# Reading an antibody interface on an Acaulospora morrowiae protein

The binder covers a largely helical surface of 15730_t:CDS:1, a protein from Acaulospora morrowiae, here possibly a single domain. Acidic side chains dominate this surface, alongside a small hydrophobic patch and some polar loop residues. All structures and binding effects described here come from computation, not from experiment.

Target sequence: MQFDKLMENIENLNLDTELLDRTTPKINWKGQPLSISHLPHYDALHSKEAHVASTLRLTPIQYLTSKNTLVSSARRYIQKSLPFRKSDAQKLLRIDVNKASKLWEFFMQVKWI

Starting antibody Fv: VH: DVQLQESGPSLVKPSQTLSLTCSVTGDPDTSGKNSWIRKFPGNRLEYMGYVMPHEPTYYNPSLKSRISITRDTSKNQYYLDLNSVTTEDTATYYCANRSLGYWGQGTLVTVSA VL: DIVLTQSPATLSVTPGNSVSLSCRASQSVGRRLHWYQQKSHESPRLLIKFASFRASGIPSRFSGSGSGTDFTLSINSVETEDFGMYFCQQSHRNPRTFGGGTKLEIK

Backbone model:
Amino acid sequence: MQFDKLMENIENLNLDTELLDRTTPKINWKGQPLSISHLPHYDALHSKEAHVASTLRLTPIQYLTSKNTLVSSARRYIQKSLPFRKSDAQKLLRIDVNKASKLWEFFMQVKWI
Amino acid sequence: DVQLQESGPSLVKPSQTLSLTCSVTGDPDTSGKNSWIRKFPGNRLEYMGYVMPHEPTYYNPSLKSRISITRDTSKNQYYLDLNSVTTEDTATYYCANRSLGYWGQGTLVTVSA
Amino acid sequence: DIVLTQSPATLSVTPGNSVSLSCRASQSVGRRLHWYQQKSHESPRLLIKFASFRASGIPSRFSGSGSGTDFTLSINSVETEDFGMYFCQQSHRNPRTFGGGTKLEIK
Repeated sequence: MQFDKLMENIENLNLDTELLDRTTPKINWKGQPLSISHLPHYDALHSKEAHVASTLRLTPIQYLTSKNTLVSSARRYIQKSLPFRKSDAQKLLRIDVNKASKLWEFFMQVKWI
Repeated sequence: DVQLQESGPSLVKPSQTLSLTCSVTGDPDTSGKNSWIRKFPGNRLEYMGYVMPHEPTYYNPSLKSRISITRDTSKNQYYLDLNSVTTEDTATYYCANRSLGYWGQGTLVTVSA
Repeated sequence: DIVLTQSPATLSVTPGNSVSLSCRASQSVGRRLHWYQQKSHESPRLLIKFASFRASGIPSRFSGSGSGTDFTLSINSVETEDFGMYFCQQSHRNPRTFGGGTKLEIK
């Protein structure tokens, strides 16, 4: 998927950043944070999203792709009256299953899912 | 191949409610925002708010509780109501969708005694 | 609200020359900054989305750059149909806001 299409899809999710602005992400990881500020598309992340991506050792594009997939899938589950569980995120994302779980927790914290 | 067209009165008296309709034809998009924007004399643009499926309607705080945006999906129509208008509400009113990629032609509404 | 300040307010150019239009945000908007053209008696037309991506059907003489707070719209070899108003718009936070515009006119 081209980056501009990815961003357009994310924009259409209509995510509220006001709660994110007031939230301190409860995120940790065993390894050192990844330095991502020099990577392509870093400036497309909210500063707290950049912290989460860096902590989970995800590049900006990996984070944005995971965000789009996870949030859009959660909305489809809600439309079908199905719970969207941490294990669903693990199955849907093409990243480390523990990173997927941490993303699920973060998105729950900021009410995006 | 989406077409939007605004309709409604061109003249409204102060203290009355301004009511406009946006009619959408062509390829329907049921997932995005349907927005209202106005352009004041002097080229100042103001984003007024939006309605979209399955989400709360958004209103610009500058309009406080004067604004209502609703939809009738069976008619592919979207509505703007702006209560208690003054001469400062004189503007060209636009509806737009798909991340402001498609705009109606605009309708000038003059508020005058 | 995020304030977008466009400069200059008016830009006079001879067709064939190139110009740059500035948009400055009061706080970072990342890359969620978009550019529109509006000619007299017409609706706004989306030119550039997400700072640097041309919308469908937009000529390659239009380009955008910048991120964060400082953004530029460049028009290489201005054509007579390019004269009109240019607006920037941010989608980082509600309310969405627009810049005050730059009028591009013939010198």

Residues are numbered sequentially along each chain, not by an antibody convention. Initially, the light chain rests against target Phe3, Met7 and Asp43 and forms salt bridges with Asp4, Glu8, Glu11 and Asp21. The heavy chain reaches target Asn12, Asn14 and Arg75. Each step mutates the running best, beginning with this design, and is compared with it.

## 1. Heavy-chain Glu55Lys and light-chain Phe53Tyr

Together, these mutations are predicted to weaken binding. In CDR-H2, Glu55 forms a salt bridge with target Arg75, which lysine might repel. In CDR-L2, Phe53 packs against target Phe3 and Asp4. The variant cannot be placed reliably, so its contacts are unknown, and neither mutation can be singled out.

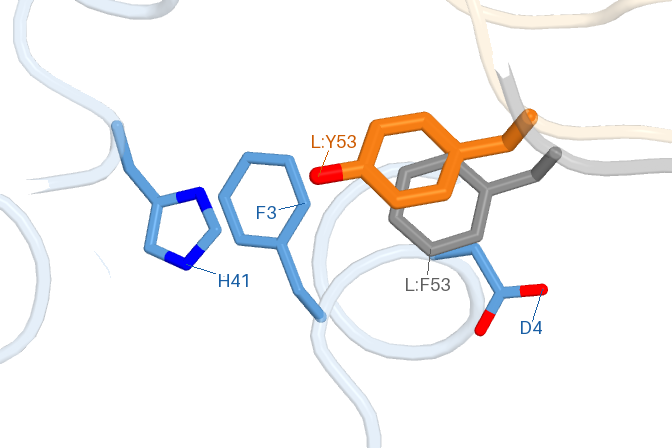
Light-chain Phe53Tyr near target Phe3, Asp4 and His41, with the old side chain gray, the new one orange and target residues blue. Dashes in these pictures mark polar contacts in a single prediction; the text counts only contacts that most of the models share.

## 2. Heavy-chain Met52Tyr

This CDR-H2 variant is predicted to bind more weakly. Met52 only grazes target Asn12 and Asn14. A rigid ring may not fit where flexible methionine does, but the variant's pose is too uncertain to tell.

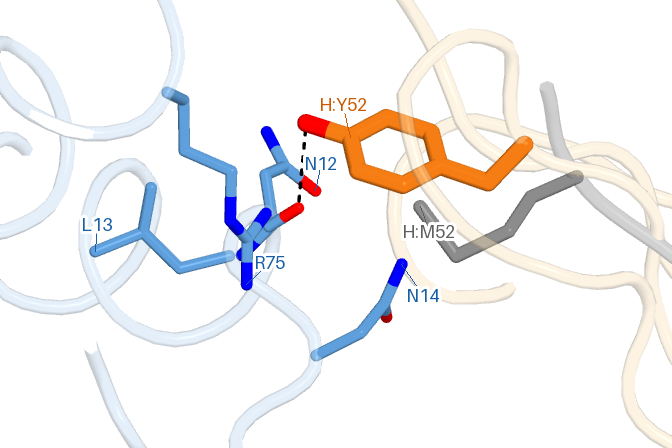
Heavy-chain Met52Tyr beside target Asn12, Leu13, Asn14 and Arg75.

## 3. Heavy-chain Ser99Asp and light-chain Phe50Leu

The pair is predicted to weaken binding. Ser99 in CDR-H3 hydrogen-bonds to target Asn12, while Phe50 in CDR-L2 lies against target Met7 and Glu8. No dependable pose emerges. Adding negative charge near an acidic helix could hurt, as could losing the ring.

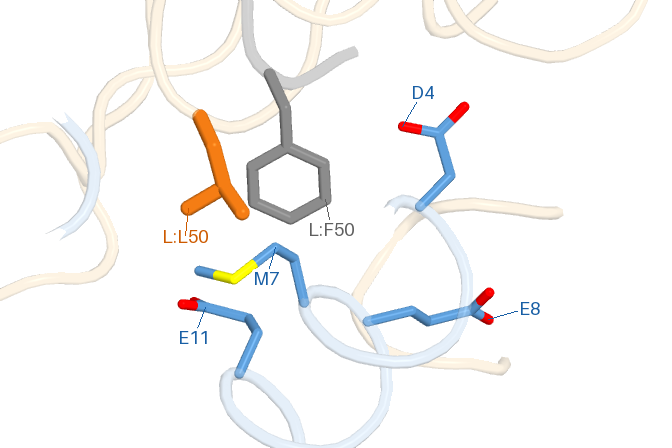
Light-chain Phe50Leu with target Asp4, Met7, Glu8 and Glu11.

## 4. Light-chain Phe53Tyr

On its own, this mutation is also predicted to weaken binding, again without a trustworthy pose. Tyrosine adds only a hydroxyl to the ring that meets target Phe3 and Asp4, suggesting little tolerance there for extra length or polarity.

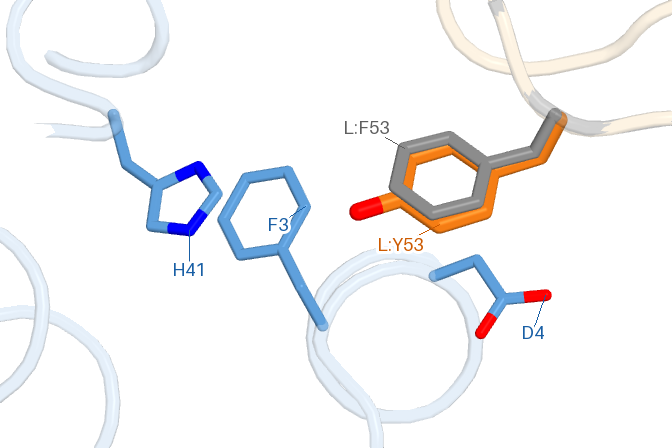
Light-chain Phe53Tyr, laid onto the earlier design's pose, near target Phe3, Asp4 and His41.

## 5. Light-chain Lys49Trp

Predicted binding is essentially unchanged. This framework lysine forms salt bridges with target Asp4 and Glu8, whereas tryptophan packs against Met7 and Glu8. Other contacts shift, and light-chain Arg96 loses its salt bridge to target Glu11. New packing may roughly offset the lost charge pairs. The starting design remains the running best.

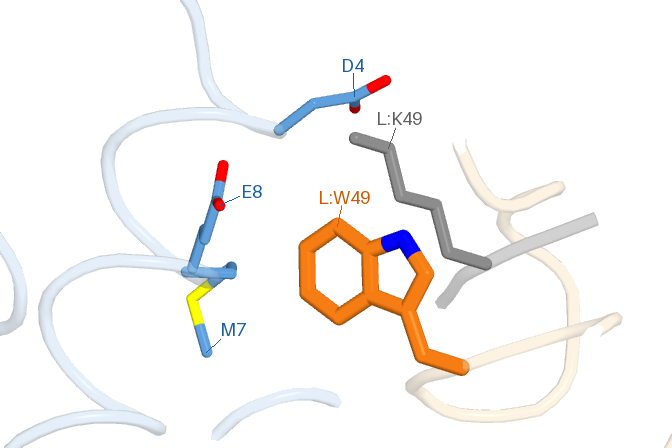
Light-chain Lys49Trp beside target Asp4, Met7 and Glu8.

## 6. Light-chain Gly30Tyr

This variant is predicted to bind much more tightly. Gly30 in CDR-L1 has no side chain and scarcely reaches target Asp43. Tyrosine packs against the target's loop residues Leu45 and His46 and hydrogen-bonds to the backbone of Ser47. The gain probably comes from covering unused surface without sacrificing a side-chain contact. This becomes the running best.

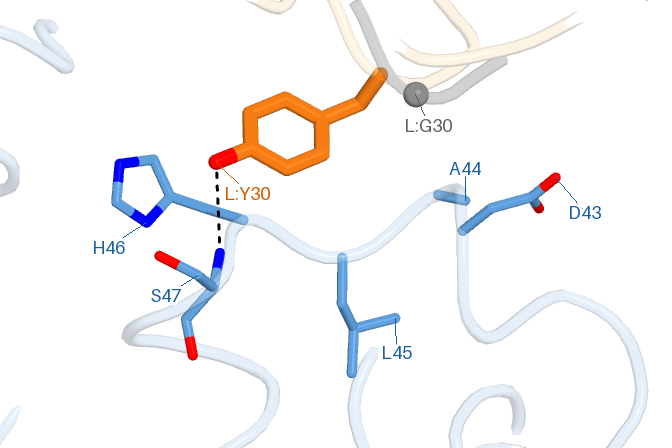
Light-chain Gly30Tyr alongside target Asp43 through Ser47.

## 7. Light-chain Arg93Ser

The mutation is predicted to weaken binding sharply. Arg93 in CDR-L3 hydrogen-bonds to target Thr17, packs against Glu18 and forms a salt bridge with Asp21. The variant's placement is uncertain, but short, neutral serine is unlikely to replace all three interactions.

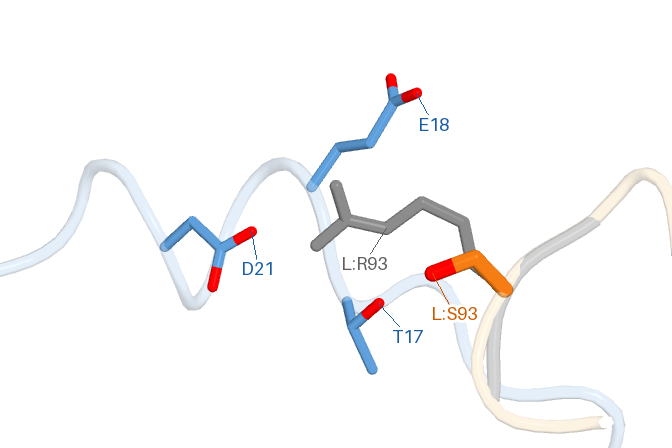
Light-chain Arg93Ser, laid onto the earlier design's pose, with target Thr17, Glu18 and Asp21.

## 8. Light-chain Phe50His and Phe53Met

Much weaker binding is predicted for this pair. The two phenylalanines cover target Phe3, Asp4, Met7 and Glu8. Histidine is more polar and methionine lacks a ring, so either might spoil the packing. Without a reliable pose, this remains conjecture.

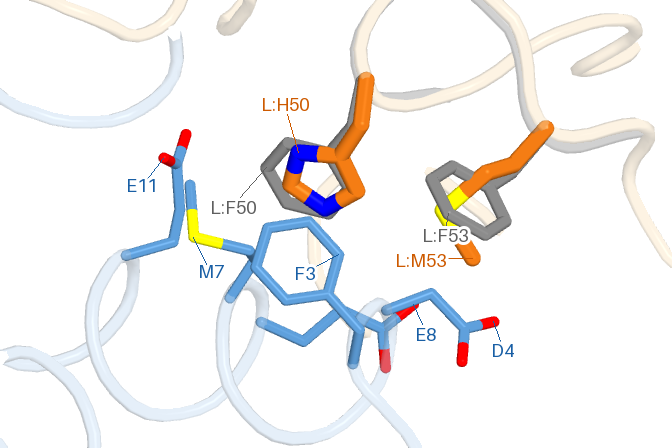
Light-chain Phe50His and Phe53Met, laid onto the earlier design's pose, near target Phe3, Asp4, Met7, Glu8 and Glu11.

## 9. Heavy-chain Lys33Ala and light-chain Arg93Ser

This combination is predicted to bind far more weakly. Position 33 in CDR-H1 loses its hydrogen bond to target Asn14, although light-chain Arg96 gains one. Ser93 only brushes target Thr17, leaving Glu18 and Asp21 behind. Because Arg93Ser alone brings a large predicted loss, the alanine's contribution is unclear.

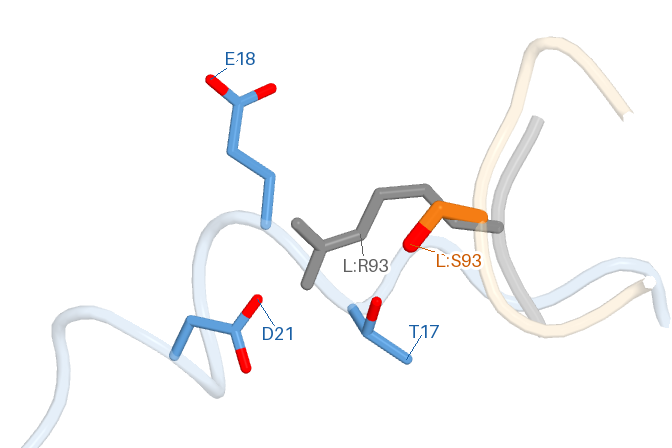
Light-chain Arg93Ser facing target Thr17, Glu18 and Asp21.

## 10. Light-chain Phe50Tyr

The added hydroxyl is predicted to weaken binding. Tyrosine still packs against target Met7 and hydrogen-bonds to Glu11, but gives up Glu8. Light-chain Arg32 loses its salt bridge to that same Glu11, while heavy-chain Lys33 gains a hydrogen bond to its backbone. The new hydrogen bonds apparently fail to repay the losses.

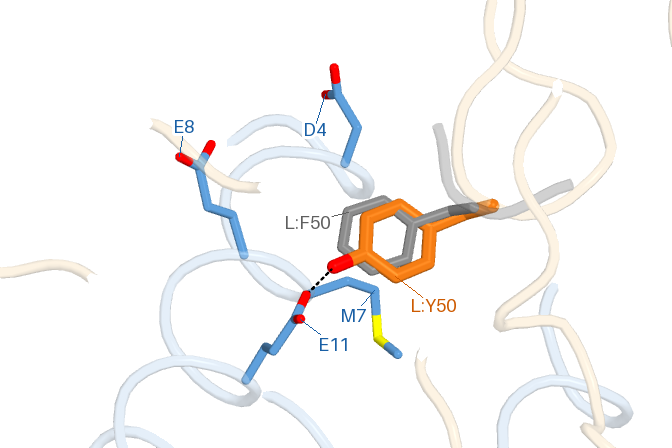
Light-chain Phe50Tyr among target Asp4, Met7, Glu8 and Glu11.

## 11. Heavy-chain His54Tyr and Glu55Tyr

These CDR-H2 mutations leave predicted binding about the same. Tyr54 packs against target Gln79, as histidine does. Tyr55 keeps the packing against target Arg75 and replaces the salt bridge with a hydrogen bond, so that charge pair seems dispensable here. Neither mutation is kept.

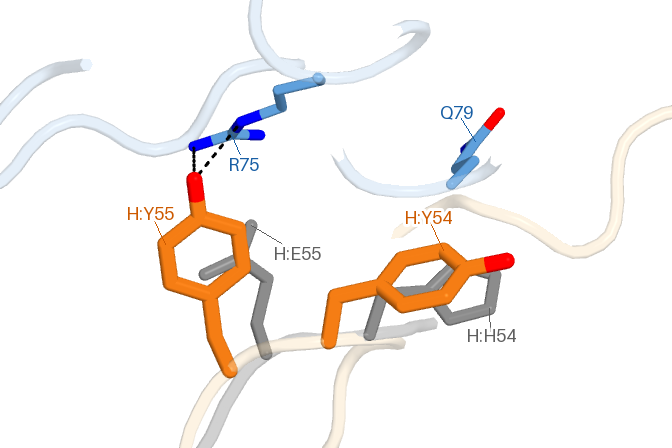
Heavy-chain His54Tyr and Glu55Tyr near target Arg75 and Gln79, with the old binder laid onto the new pose.

## 12. Heavy-chain Tyr50Thr

This variant is predicted to bind more weakly. Tyr50 in CDR-H2 both packs against and hydrogen-bonds to target Asn14. Threonine, probably too short, makes no lasting contact. Heavy-chain Met52 and light-chain Arg96 pick up contacts with Asn14, apparently without fully compensating.

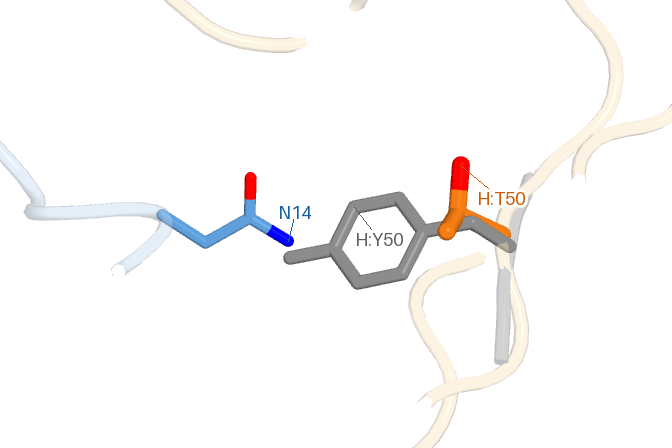
Heavy-chain Tyr50Thr beside target Asn14.

## 13. Heavy-chain Tyr50Phe and light-chain Phe53Leu

The two are predicted to weaken binding greatly. Heavy-chain Phe50 retains the packing against target Asn14 but cannot hydrogen-bond, while Leu53 still meets target Phe3 and Asp4. Among other shifts, light-chain Ser67 and Arg93 lose hydrogen bonds to target Asp43 and Thr17, respectively. Keeping the same neighbors evidently does not guarantee an equally good fit, though the mutations' effects cannot be separated.

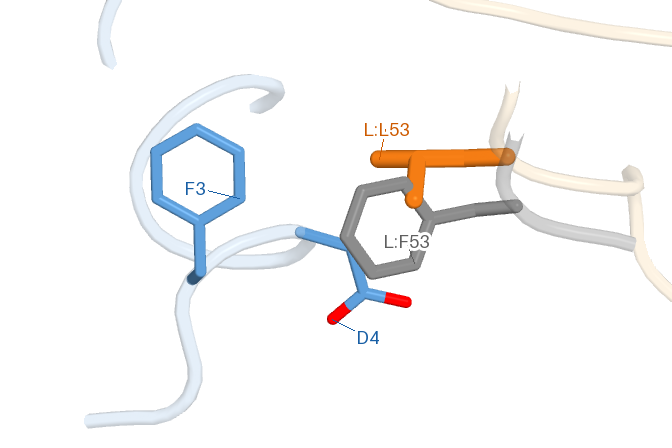
Light-chain Phe53Leu against target Phe3 and Asp4.

## 14. Heavy-chain Lys33Gln and light-chain Arg32Tyr

This pair is predicted to strengthen binding. Gln33 gives up the hydrogen bond to target Asn14 and only skims Asn12. In CDR-L1, Arg32 forms a salt bridge with target Glu11 but sits near the like-charged Lys67. Tyrosine instead packs against target Met7 and hydrogen-bonds to the backbone of Ala44. Light-chain Arg31, Phe50 and His92 also gain contacts.

Less repulsion and more packing are plausible reasons, but neither mutation is tried alone. Both join the running best.

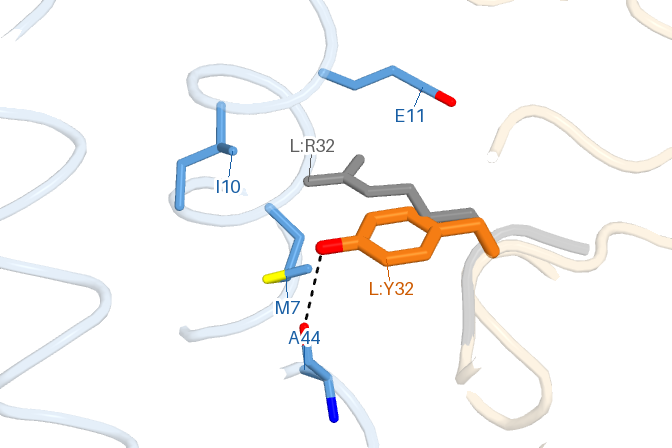
Light-chain Arg32Tyr with target Met7, Ile10, Glu11 and Ala44.

## 15. Light-chain Tyr30His

Histidine here is predicted to weaken binding. It still packs against target Leu45 and His46, but hydrogen-bonds to the backbone of Leu45 instead of Ser47. Light-chain Arg31 and Tyr32 lose hydrogen bonds to the target backbone, and heavy-chain Arg98 loses one to target Asn14. Tyrosine's longer reach may seat CDR-L1 better.

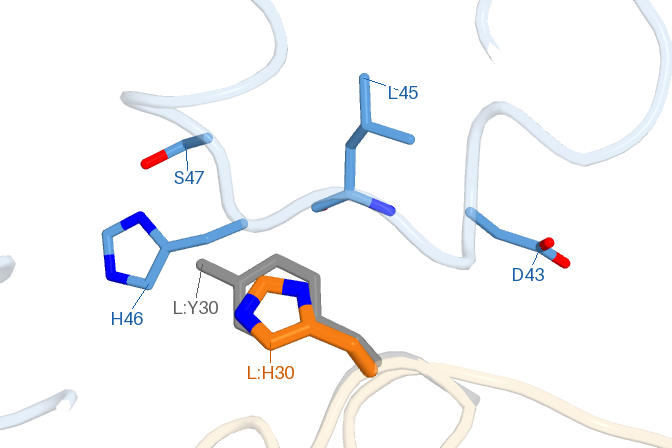
Light-chain Tyr30His near target Asp43, Leu45, His46 and Ser47.

## 16. Light-chain Phe53Val

The variant is predicted to bind much more weakly. Valine loses target Phe3 and hardly reaches Asp4, and light-chain Lys49 loses its packing and salt bridge with Asp4 too. Given the other substitutions here, phenylalanine's particular shape and nonpolar ring seem to matter.

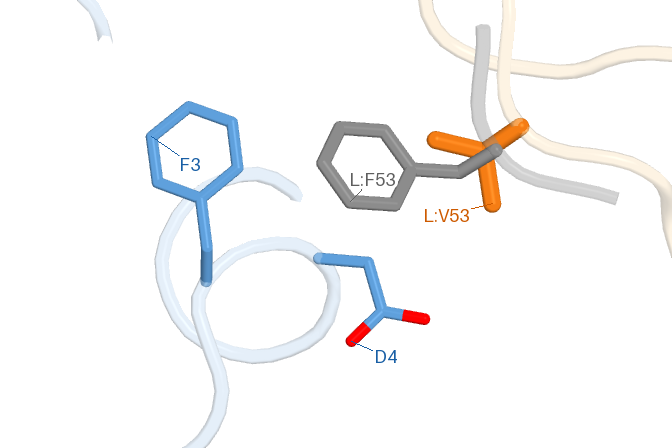
Light-chain Phe53Val opposite target Phe3 and Asp4.

## 17. Light-chain Lys49Arg

This mutation is predicted to weaken binding substantially. Arginine keeps the charge but loses lysine's salt bridges to target Asp4 and Glu8, making only glancing contact with Glu11. Heavy-chain Arg98 and light-chain Arg93 also lose hydrogen bonds. Unlike tryptophan in step 5, arginine offers no replacement packing, which may explain the difference.

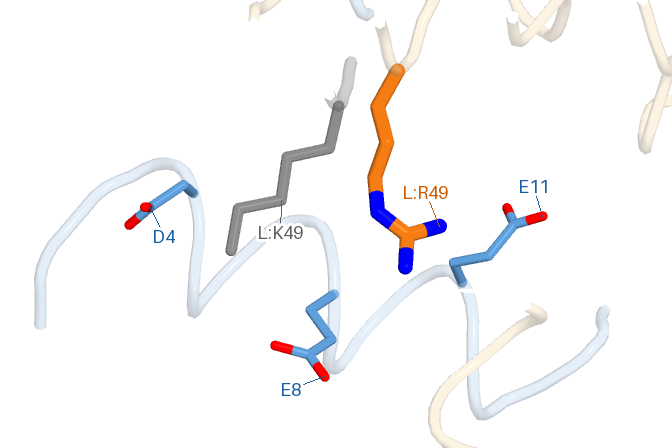
Light-chain Lys49Arg near target Asp4, Glu8 and Glu11.

## 18. Light-chain Arg31Lys

This CDR-L1 variant is predicted to bind more tightly. Lysine keeps the packing against target Asp43 and Ala44 but loses the salt bridge and backbone hydrogen bond with Asp43. Light-chain Tyr32 loses its bond to target Ala44, and light-chain Lys49 its bridge to target Glu8, which heavy-chain Ser99 now packs against and hydrogen-bonds to. These contacts do not clearly explain the gain. The variant becomes the running best.

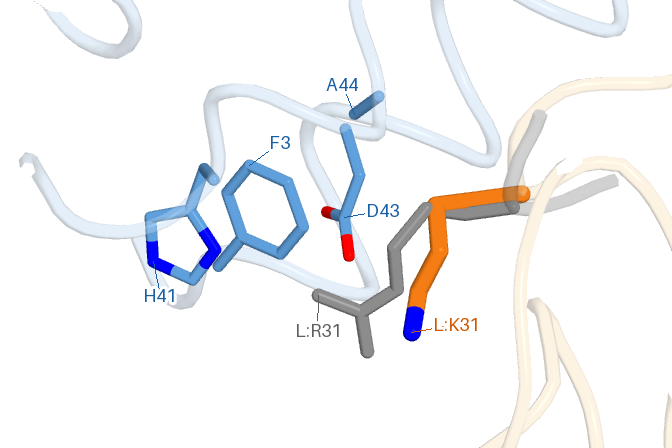
Light-chain Arg31Lys with target Phe3, His41, Asp43 and Ala44.

## What this target wants from a binder

The best design overall carries heavy-chain Lys33Gln and light-chain Gly30Tyr, Arg31Lys and Arg32Tyr. Its interface is modelled with confidence, and it is predicted to bind much more tightly than the starting design.

Final sequences: VH: DVQLQESGPSLVKPSQTLSLTCSVTGDPDTSGQNSWIRKFPGNRLEYMGYVMPHEPTYYNPSLKSRISITRDTSKNQYYLDLNSVTTEDTATYYCANRSLGYWGQGTLVTVSA VL: DIVLTQSPATLSVTPGNSVSLSCRASQSVYKYLHWYQQKSHESPRLLIKFASFRASGIPSRFSGSGSGTDFTLSINSVETEDFGMYFCQQSHRNPRTFGGGTKLEIK

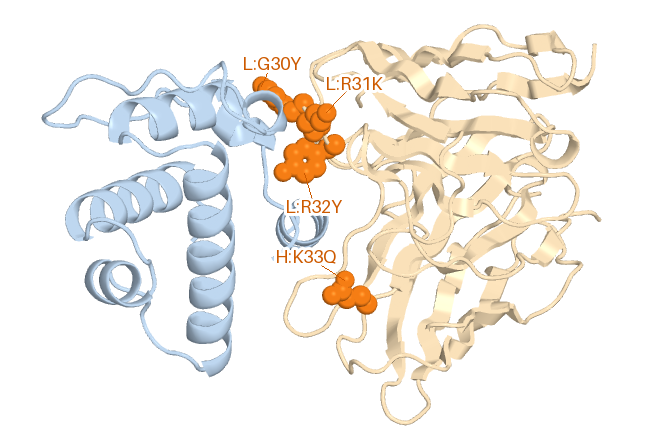
The final complex, with the target pale blue, the binder pale orange and side chains that differ from the start as orange spheres.

On the light chain, the predictions favor tyrosine at 30 for the target loop at Leu45 and His46, lysine at 31 beside target Asp43, and phenylalanines at 50 and 53 over target Met7 and Phe3. Tyrosine at 32 also covers Met7, though its benefit is seen only together with heavy-chain Gln33. Light-chain Arg93 supplies reach and charge for target Thr17, Glu18 and Asp21. Light-chain Lys49 suits target Asp4, and tryptophan is tolerated there in the starting design.

On the heavy chain, the predictions favor Tyr50, whose ring and hydroxyl both engage target Asn14. Positions 54 and 55 appear more forgiving.

They argue against shortening light-chain Arg93 or heavy-chain Tyr50, replacing either CDR-L2 phenylalanine even with tyrosine, and putting arginine at light-chain 49 or tyrosine at heavy-chain 52. Although this surface is acidic, the predictions favor well-placed rings and charges over positive charge alone.